# Reshaping an antibody interface with UPF0235 protein HKL85_03185

Target, UPF0235 protein HKL85_03185 from Actinomycetota (possibly one domain of it): MHHEQITIGVHVHPGSRHPGVGGVHGSSLVVRVAPRAVDGAANEGVLLAIAQAFDLRRHEVNFMRVTRSREKVIQLRGDAAMLTKRFEELCGARD

Starting antibody Fv: VH: QVQLQQPGAEVVKPGASVRLSCKASGYKFTVLLMNWVKQRPGQGLEWIGNIQPKKGDTNHNEKFKSKATLTADTSSSTAYMQLSSLTSDDSAVYYCARNGRVDTGLDYWGQGTTLTVSS VL: DVQMTQSPASLSVSVGETVTITCRASENIDEFLAWYQQKQGKSPQLLVYAADLLEAGVPSRFSGSGSGTQYSLKINSLQSEDFGSYYCQHGLGFKVTFGSGTKLEIK

Predicted complex (target, then binder):
């Protein structure tokens, strides 16, 4: 029951043999997904990967807007300090 | 309590080089791009370039590619910009500014270093 | 290279008026646009990022809008502390371009 949120940028790598969340592209968190095209199924995969990486429920992770760009703007609902720390940890992880 | 600390002023002679510093605190320095911005008196904002401190990758405005060298020291959480072959055109305020967690906005700025190139 | 055309260059307005500042990009920038306020002698401050997302602590009388190549910053019911210069900025981390600025002066 958190009323707090943060907004983050992510950079999506489609068609990856090694799905996962970690590393940076510019200031964006890297999200690697298996589907080769960015579409509805791939977008759902991105949100699920982020939810898992941040230890959030699926409904706590949302696109701020729908776009075809690999650069996505994501809302994370939860404790802002905890989520910010987790974002920093994931960005610092090796790809 | 994110802070970007810059020296207030630097005075240097034409033809010399100077290294401007920007010390970051209150966040993980390695995660977000650090940008440098020039502003001459009465003029607008001009982007010089940025650095990704973890990777060391840099990007430059073409105008400044040979003028500015960007580095970062992750152990001291400090970004540096070296300006070479200084002329009076280099006299300006130089800001450091970090990207926010969304890559479009520069959410924290240093107070700026006023560089004066004078004989 | 993306070019940003900001208008007007200056405005003379009274407290309580509503102001709109525009920024036009030479190509589609997909809402990756920010707005800044700079008071004389101070560092710029972020107001809006991603075209319409208000930075924390910024008064709700400020709002951003736009898509494609056309973007606007609106200031409802102008306050005395709102006078200064305003800049738009496009960027996706690897390249940053500022607009030429709008000077907002008291009438």
């Amino acid at each position: 029951m958190h009323h707090e949120q943060i907004t983050i940028g992510v950079h999506v790598h489609p068609g990856s043999r090694h799905p996962g969340v970690g590393g940076v592209h510019g200031s964006s968190l890297v999200v690697r997904v298996a589907p080769r095209a960015v579409d509805g199924a791939a977008n759902e995969g991105v949100l699920l990967a982020i939810a898992q990486a941040f230890d959030l429920r699926r409904h706590e992770v949302n696109f701020m807007r729908v776009t075809r760009s690999r650069e996505k703007v994501i809302q994370l609902r939860g404790d802002a300090a905890m989520l910010t720390k987790r974002f920093e940890e994931l960005c610092g992880a090796r790809d | 309590q994110v802070q970007l600390q810059q020296p207030g002023a630097e005075v240097v002679k034409p033809g010399a080089s100077v290294r401007l510093s920007c010390k970051a605190s209150g966040y993980k320095f390695t995660v977000l791009l650090m940008n440098w911005v020039k502003q001459r008196p009465g003029q607008g904002l001009e982007w010089i370039g940025n650095i990704q401190p973890k990777k060391g990758d840099t990007n430059h405005n073409e105008k400044f590619k040979s003028k500015a060298t960007l580095t970062a020291d992750t152990s001291s959480s400090t970004a540096y910009m070296q300006l070479s072959s200084l002329t009076s055109d280099d006299s300006a305020v130089y800001y450091c500014a970090r990207n926010g967690r969304v890559d479009t906005g520069l959410d924290y700025w240093g107070q700026g270093t006023t560089l004066t190139v004078s004989s | 290279d993306v070019q940003m055309t900001q208008s007007p260059a200056s405005l003379s307005v009274s407290v309580g008026e509503t102001v709109t500042i525009t920024c036009r990009a030479s190509e589609n920038i997909d809402e990756f646009l920010a707005w800044y306020q700079q008071k004389q002698g101070k560092s710029p401050q972020l107001l809006v990022y991603a075209a319409d997302l208000l930075e924390a602590g910024v008064p709700s009388r400020f709002s951003g809008s736009g898509s494609g190549t056309q973007y606007s910053l609106k200031i409802n019911s102008l306050q005395s502390e709102d006078f200064g210069s305003y800049y738009c900025q496009h960027g996706l981390g690897f390249k940053v371009t500022f607009g030429s600025g709008t000077k907002l002066e008291i009438k």

The site spanned the target's strand at Thr7 to Gly9, a strand and loop at Val24 to Ser28, and the helix around Phe87, all contacted mainly by VH. VL lay against His25, Gly26, Met64, Arg65 and Glu71. Antibody residues are marked VH or VL and numbered sequentially along each chain; unmarked residues belong to the target.

Every structure was computed, and each substitution's effect was inferred from those predictions rather than measured.

## The heavy-chain loops and their neighbours

The first candidate combined VH p.Leu33Tyr with VL p.Asp52Glu and p.Leu92Lys, and scored below the starting design. VH Tyr33 still rested on Gly26 but lost the backbone hydrogen bond to Ser27. VL Glu52 preserved the salt bridge to Arg65, while VL Lys92 gave up leucine's contact with Glu71. Bonds from VH Lys54 to Gly92 and VH Lys55 to Val24 also disappeared, suggesting a disturbed fit.

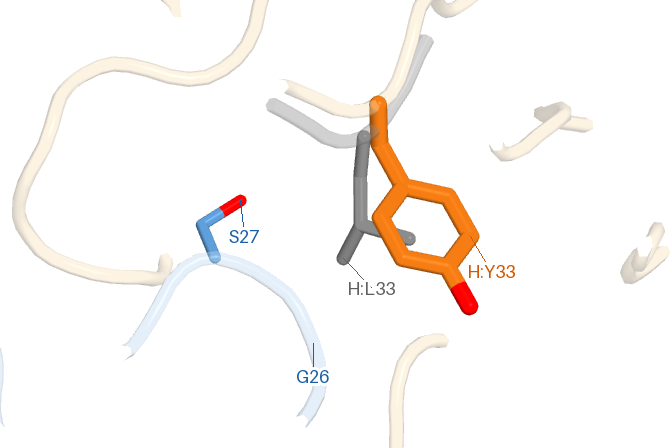
VH p.Leu33Tyr beside Gly26 and Ser27, with the old side chain gray, the new one orange and target residues blue. These views use one predicted model apiece and draw its polar contacts as dashes; only those that persist from model to model count as bonds in the text.

VH p.Gln52Thr, p.Asn99Tyr and p.Asp103Ser together scored level with the start. VH Ser103 removed a negative charge near Glu71 and bonded to Ser28, but VH Thr52 lost contact with Val24, and contacts with Glu88 and Gly92 lapsed elsewhere. VH residue 99 still only grazed Ser27. Gains and losses may have cancelled.

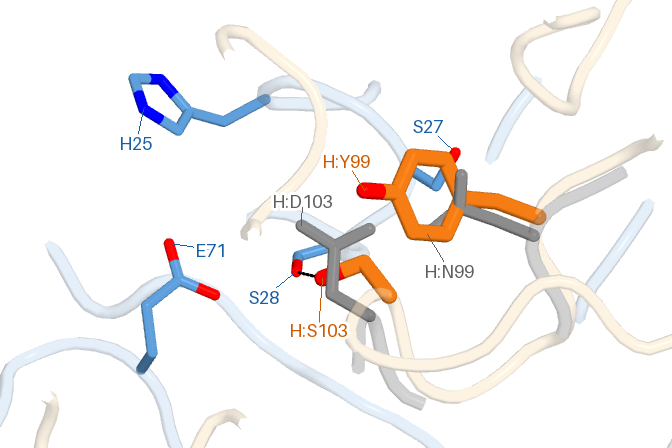
VH p.Asp103Ser and p.Asn99Tyr with His25, Ser27, Ser28 and Glu71.

For VH p.Leu32Met with p.Arg101Ser, the predicted effect was strongly negative. No reliable pose emerged, so the new contacts were unknown. VH Leu32 had been peripheral, whereas VH Arg101 had lain against Ile8 and Phe87, a nonpolar surface that serine would probably cover poorly.

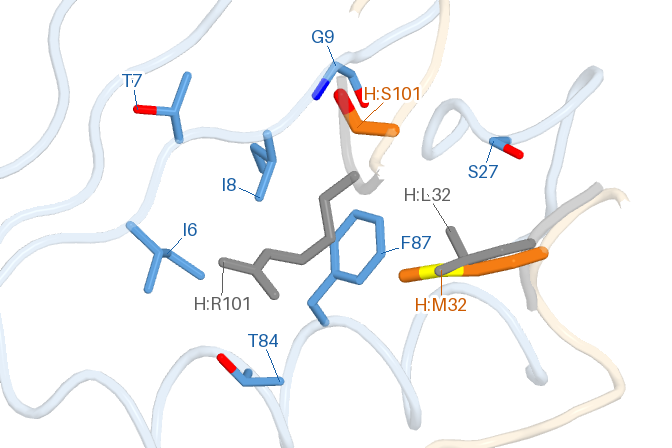
VH p.Arg101Ser and p.Leu32Met, laid onto the earlier pose, near Ile8, Gly9, Ser27 and Phe87.

VH p.Lys28Arg, p.Gln52Ile and p.Asn99Gln scored far below the start. The original residues had met Glu88, Val24 and, marginally, Ser27, but the new complex was too uncertain to show what had changed.

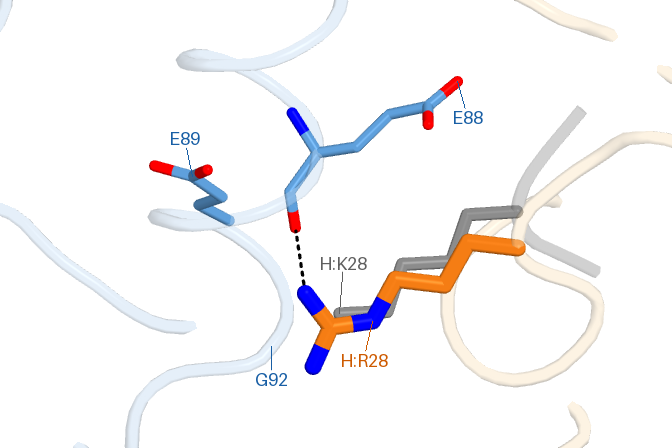
VH p.Lys28Arg beside Glu88, Glu89 and Gly92.

On its own, VH p.Arg101Leu was expected to help, and it became the best design so far. Leucine kept arginine's packing on Ile8 and Phe87 and its main-chain hydrogen bond with Gly9. It plausibly suited this hydrophobic patch by covering it without bringing a charge. The gain came despite losing the backbone bond from VH Lys28 to Glu88.

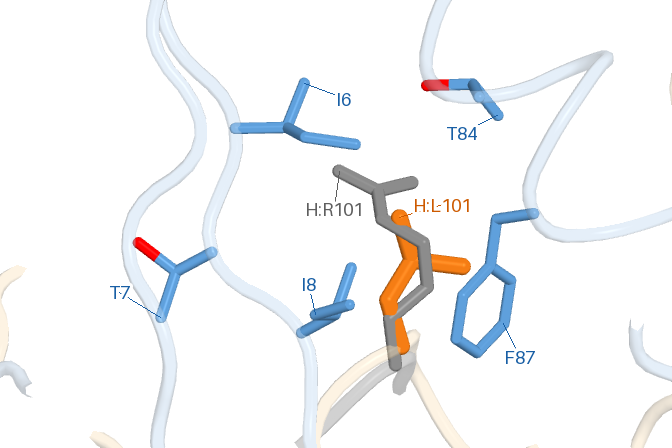
VH p.Arg101Leu among Ile6, Thr7, Ile8, Thr84 and Phe87.

## The strand around Thr7 and the acidic rim

Adding VH p.Val102Ser with VL p.Glu31Gly and p.Leu92Lys had a positive predicted effect, and all three were carried forward. VL Lys92 now formed a salt bridge with Glu71 and a hydrogen bond to Ser28, which leucine's side chain could not offer. VH Asp103 also bonded to Ser28. VH Ser102 kept Thr7 but released Ile8 and Val73, and VH Leu101 exchanged Ile8 for Thr84. VL residue 31 remained at the fringe of Arg65. The new polar contacts may have helped, but the same lysine had found no partner in the first candidate, so its role seemed to depend on context.

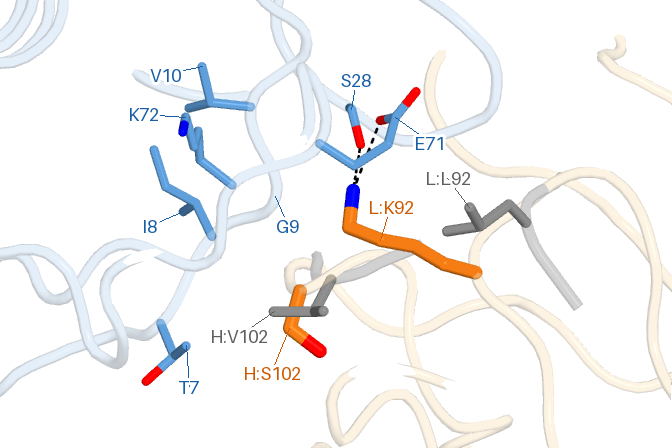
VH p.Val102Ser and VL p.Leu92Lys with Thr7, Ile8, Ser28 and Glu71.

VH p.Lys28Ala made no appreciable predicted difference and was not retained. Alanine still packed on Glu88 and added a backbone hydrogen bond to it, suggesting that lysine's charge contributed little.

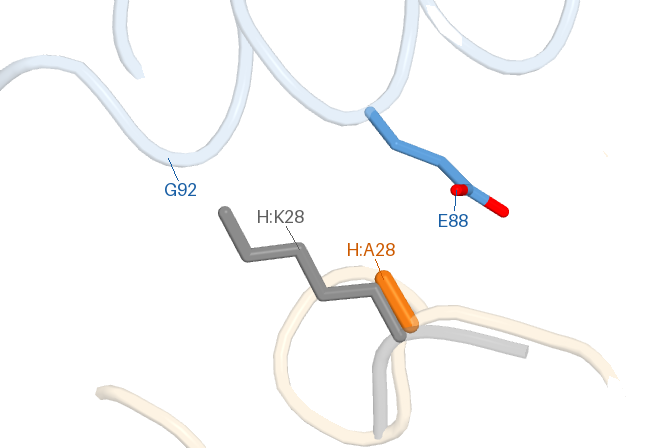
VH p.Lys28Ala near Glu88 and Gly92.

## The loop around Gly26 and Ser27

A candidate with VH p.Asn99Thr and VL p.Phe94Asn and p.Lys95Arg scored below the best design so far. VL Phe94 had covered His25 and Gly26, whereas asparagine made no lasting contact. VH Thr99 settled against Ser27, and VL residue 95 stayed unengaged. Losing the aromatic packing, along with VL Lys92's polar contacts, may have outweighed a new salt bridge from VH Lys54 to Asp95.

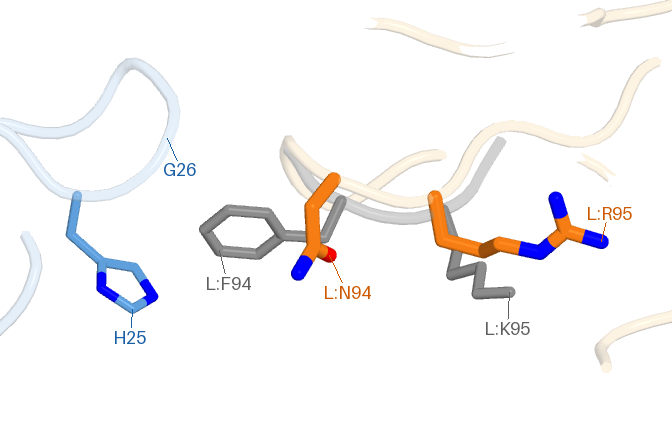
VL p.Phe94Asn and p.Lys95Arg with His25 and Gly26.

Pairing VH p.Asp103Asn with VL p.Lys92Glu left the prediction about the same, and neither was kept. VH Asn103 held on to Ser28 but lost the bond to Ser27's backbone. VL Glu92 left Glu71 and Ser28 for a hydrogen bond to Ser69. The salt bridge therefore appeared dispensable, at least in this pairing.

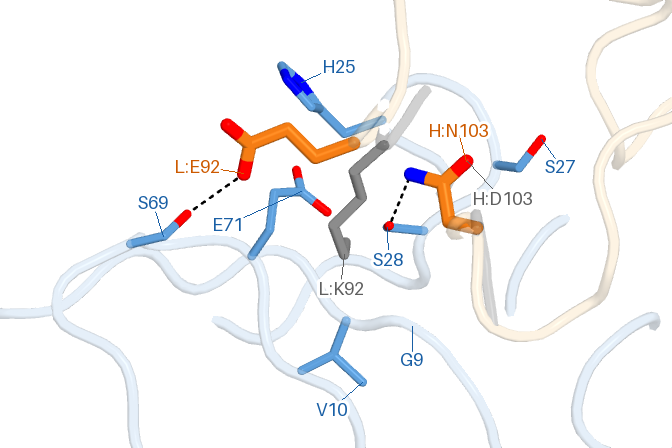
VH p.Asp103Asn and VL p.Lys92Glu with Ser27, Ser28, Ser69 and Glu71.

VH p.Leu33Phe and p.Leu101Phe with VL p.Phe94Pro were expected to hurt greatly, and the antibody could not be placed with confidence. The replaced residues had contacted His25 to Ser27, Gly9, Thr84 and Phe87, so several supports may have been disturbed at once.

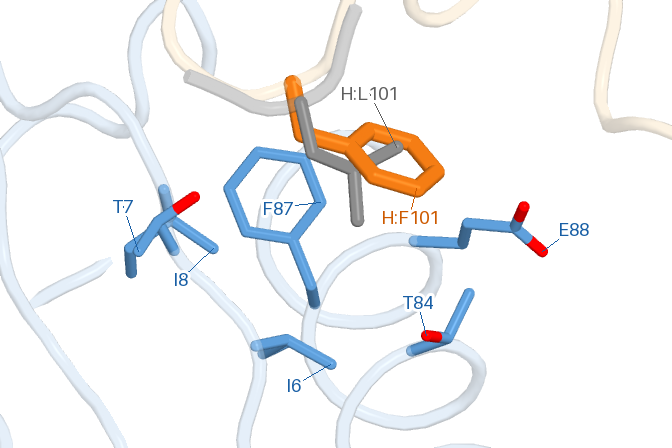
VH p.Leu101Phe near Ile8, Thr84, Phe87 and Glu88.

The predicted effect of VH p.Val31His with p.Leu33Ser was negative. VH His31 kept valine's packing on Glu88 and Cys91 and bonded to Glu88's backbone. VH Ser33 gained a hydrogen bond to Ser27 but no longer covered Gly26. Polar groups must shed water to pair up, so the added bonds may not have repaid the lost packing.

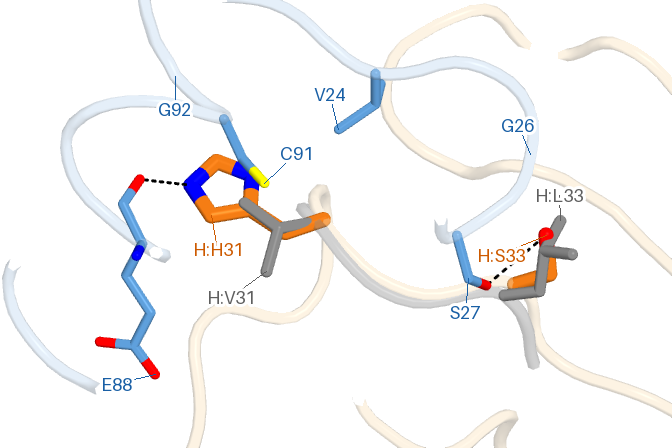
VH p.Val31His and p.Leu33Ser with Gly26, Ser27, Glu88 and Cys91.

## The helix end and the Arg65 flank

VH p.Lys28Thr and p.Lys54His with VL p.Ala50Asp scored far below the best design so far. The original residues had contacted Glu88, Gly92 and Arg65, respectively. Without a dependable pose, the cause remained unclear.

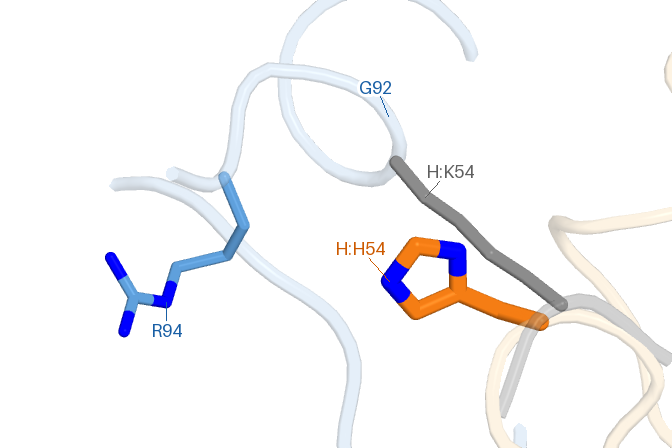
VH p.Lys54His, laid onto the earlier pose, beside Gly92 and Arg94.

Combining VH p.Leu33Phe with VL p.Gly31Phe and p.Phe94Ile had a large negative predicted effect. VH Phe33 kept leucine's contacts and VL Phe31 gained packing on Arg65, but VL Ile94 lost His25 and only brushed Gly26. Hydrogen bonds to Ser27, Ser28 and Gly92 vanished elsewhere, possibly reflecting poorer seating around the target loop.

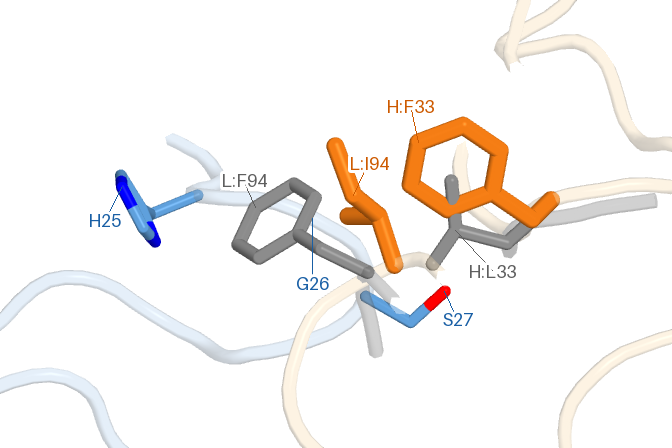
VH p.Leu33Phe and VL p.Phe94Ile with His25, Gly26 and Ser27.

VH p.Lys54Gln alone scored about level and was set aside. Glutamine lost lysine's hydrogen bond to the Gly92 backbone, and VL Lys92 disengaged from Ser28 and Glu71. None of these contacts seemed essential.

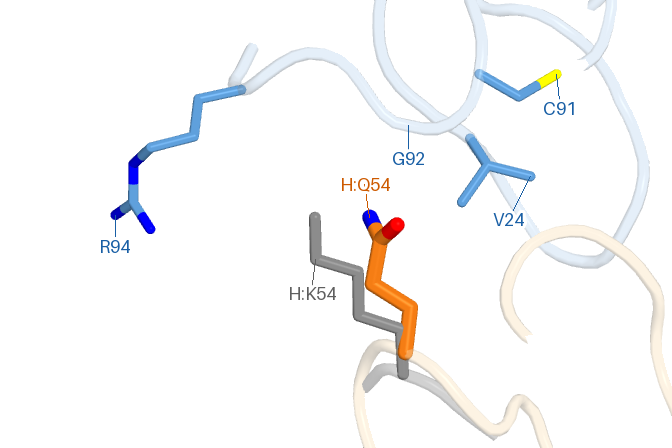
VH p.Lys54Gln near Val24, Cys91, Gly92 and Arg94.

## The helix face around Phe87 and Glu88

VH p.Val31Ala and p.Leu101Val with VL p.Asp52Asn were expected to hurt substantially. The shorter VH side chains lost Cys91 and Thr84, respectively, and neutral VL Asn52 could not maintain the salt bridge to Arg65. Thinner helix packing and the lost charge pair could both have contributed.

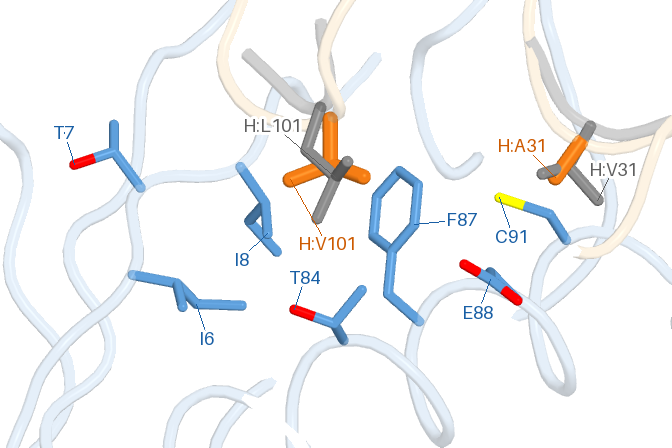
VH p.Leu101Val and p.Val31Ala with Thr84, Phe87, Glu88 and Cys91.

With VH p.Leu101Phe and p.Ser102Thr, the candidate scored below the best design so far. Both residues kept their contacts and additionally reached Ile8, but VH Asp103 and VL Lys92 lost their bonds to Ser28, and VL Tyr49 left Thr7. The extra bulk may have displaced neighbouring parts of the interface.

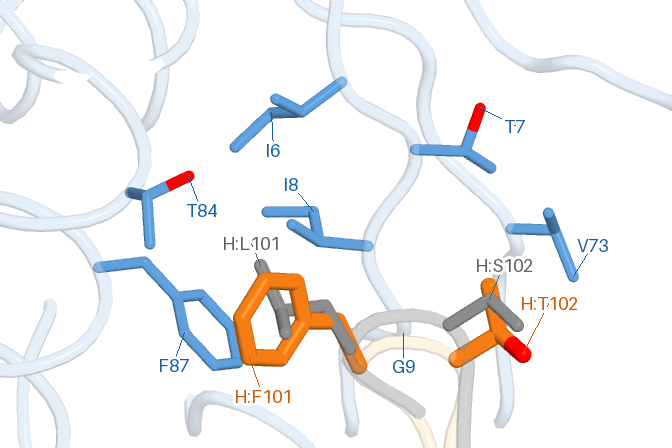
VH p.Leu101Phe and p.Ser102Thr with Thr7, Ile8, Thr84 and Phe87.

VH p.Lys28Ala with p.Thr30Lys scored above the best design so far, and both were kept. VH Ala28 again added a backbone bond to Glu88. Because alanine alone had been neutral, the gain pointed to VH Lys30 or to the pairing. That lysine replaced an unengaged threonine yet only skimmed Gly92, so its own contacts explained little. The effect may have been indirect: VH Gln52 gained a bond to Gly26's backbone, and VH Lys54 switched from the backbone of Gly92 to those of Cys91 and Ala93.

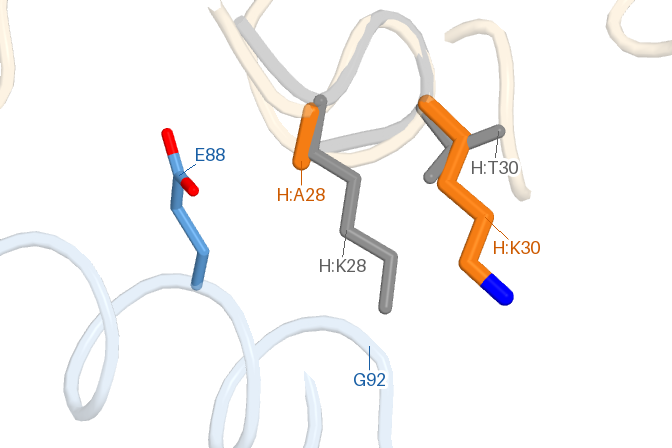
VH p.Lys28Ala and p.Thr30Lys beside Glu88 and Gly92.

## The whole interface

That candidate was the best overall, scoring far above the start with a confidently predicted interface. It carried VH p.Lys28Ala, p.Thr30Lys, p.Arg101Leu and p.Val102Ser, plus VL p.Glu31Gly and p.Leu92Lys.

Final antibody Fv: VH: QVQLQQPGAEVVKPGASVRLSCKASGYAFKVLLMNWVKQRPGQGLEWIGNIQPKKGDTNHNEKFKSKATLTADTSSSTAYMQLSSLTSDDSAVYYCARNGLSDTGLDYWGQGTTLTVSS VL: DVQMTQSPASLSVSVGETVTITCRASENIDGFLAWYQQKQGKSPQLLVYAADLLEAGVPSRFSGSGSGTQYSLKINSLQSEDFGSYYCQHGKGFKVTFGSGTKLEIK

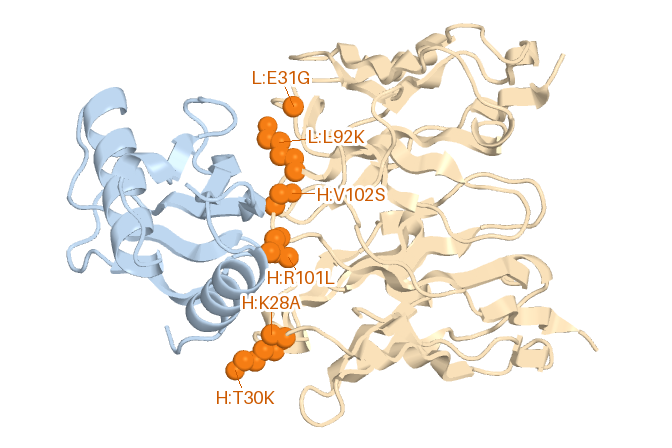
The final complex, with the target pale blue, the antibody pale orange and side chains that differ from the start as orange spheres.

The predictions most clearly favored a medium-sized hydrophobic side chain at VH 101, where leucine lay against Thr84 and Phe87 and paired its backbone with Gly9. They also favored keeping VH Val31 on the helix, VH Leu33 on Gly26 and aromatic VL Phe94 over His25 and Gly26, although these were only ever changed in combinations.

Around that core, the preferred design used polar VH Gln52, Lys54, Lys55 and Asp103 to bond with the target's backbone, a small serine at VH 102, and VH Ala28 paired with Lys30. Salt bridges seemed less important, since neither the Glu71 nor the Arg65 bridge persisted in the final model. The predictions argued against combinations that shrank or enlarged the core side chains or made them polar, even when new contacts appeared.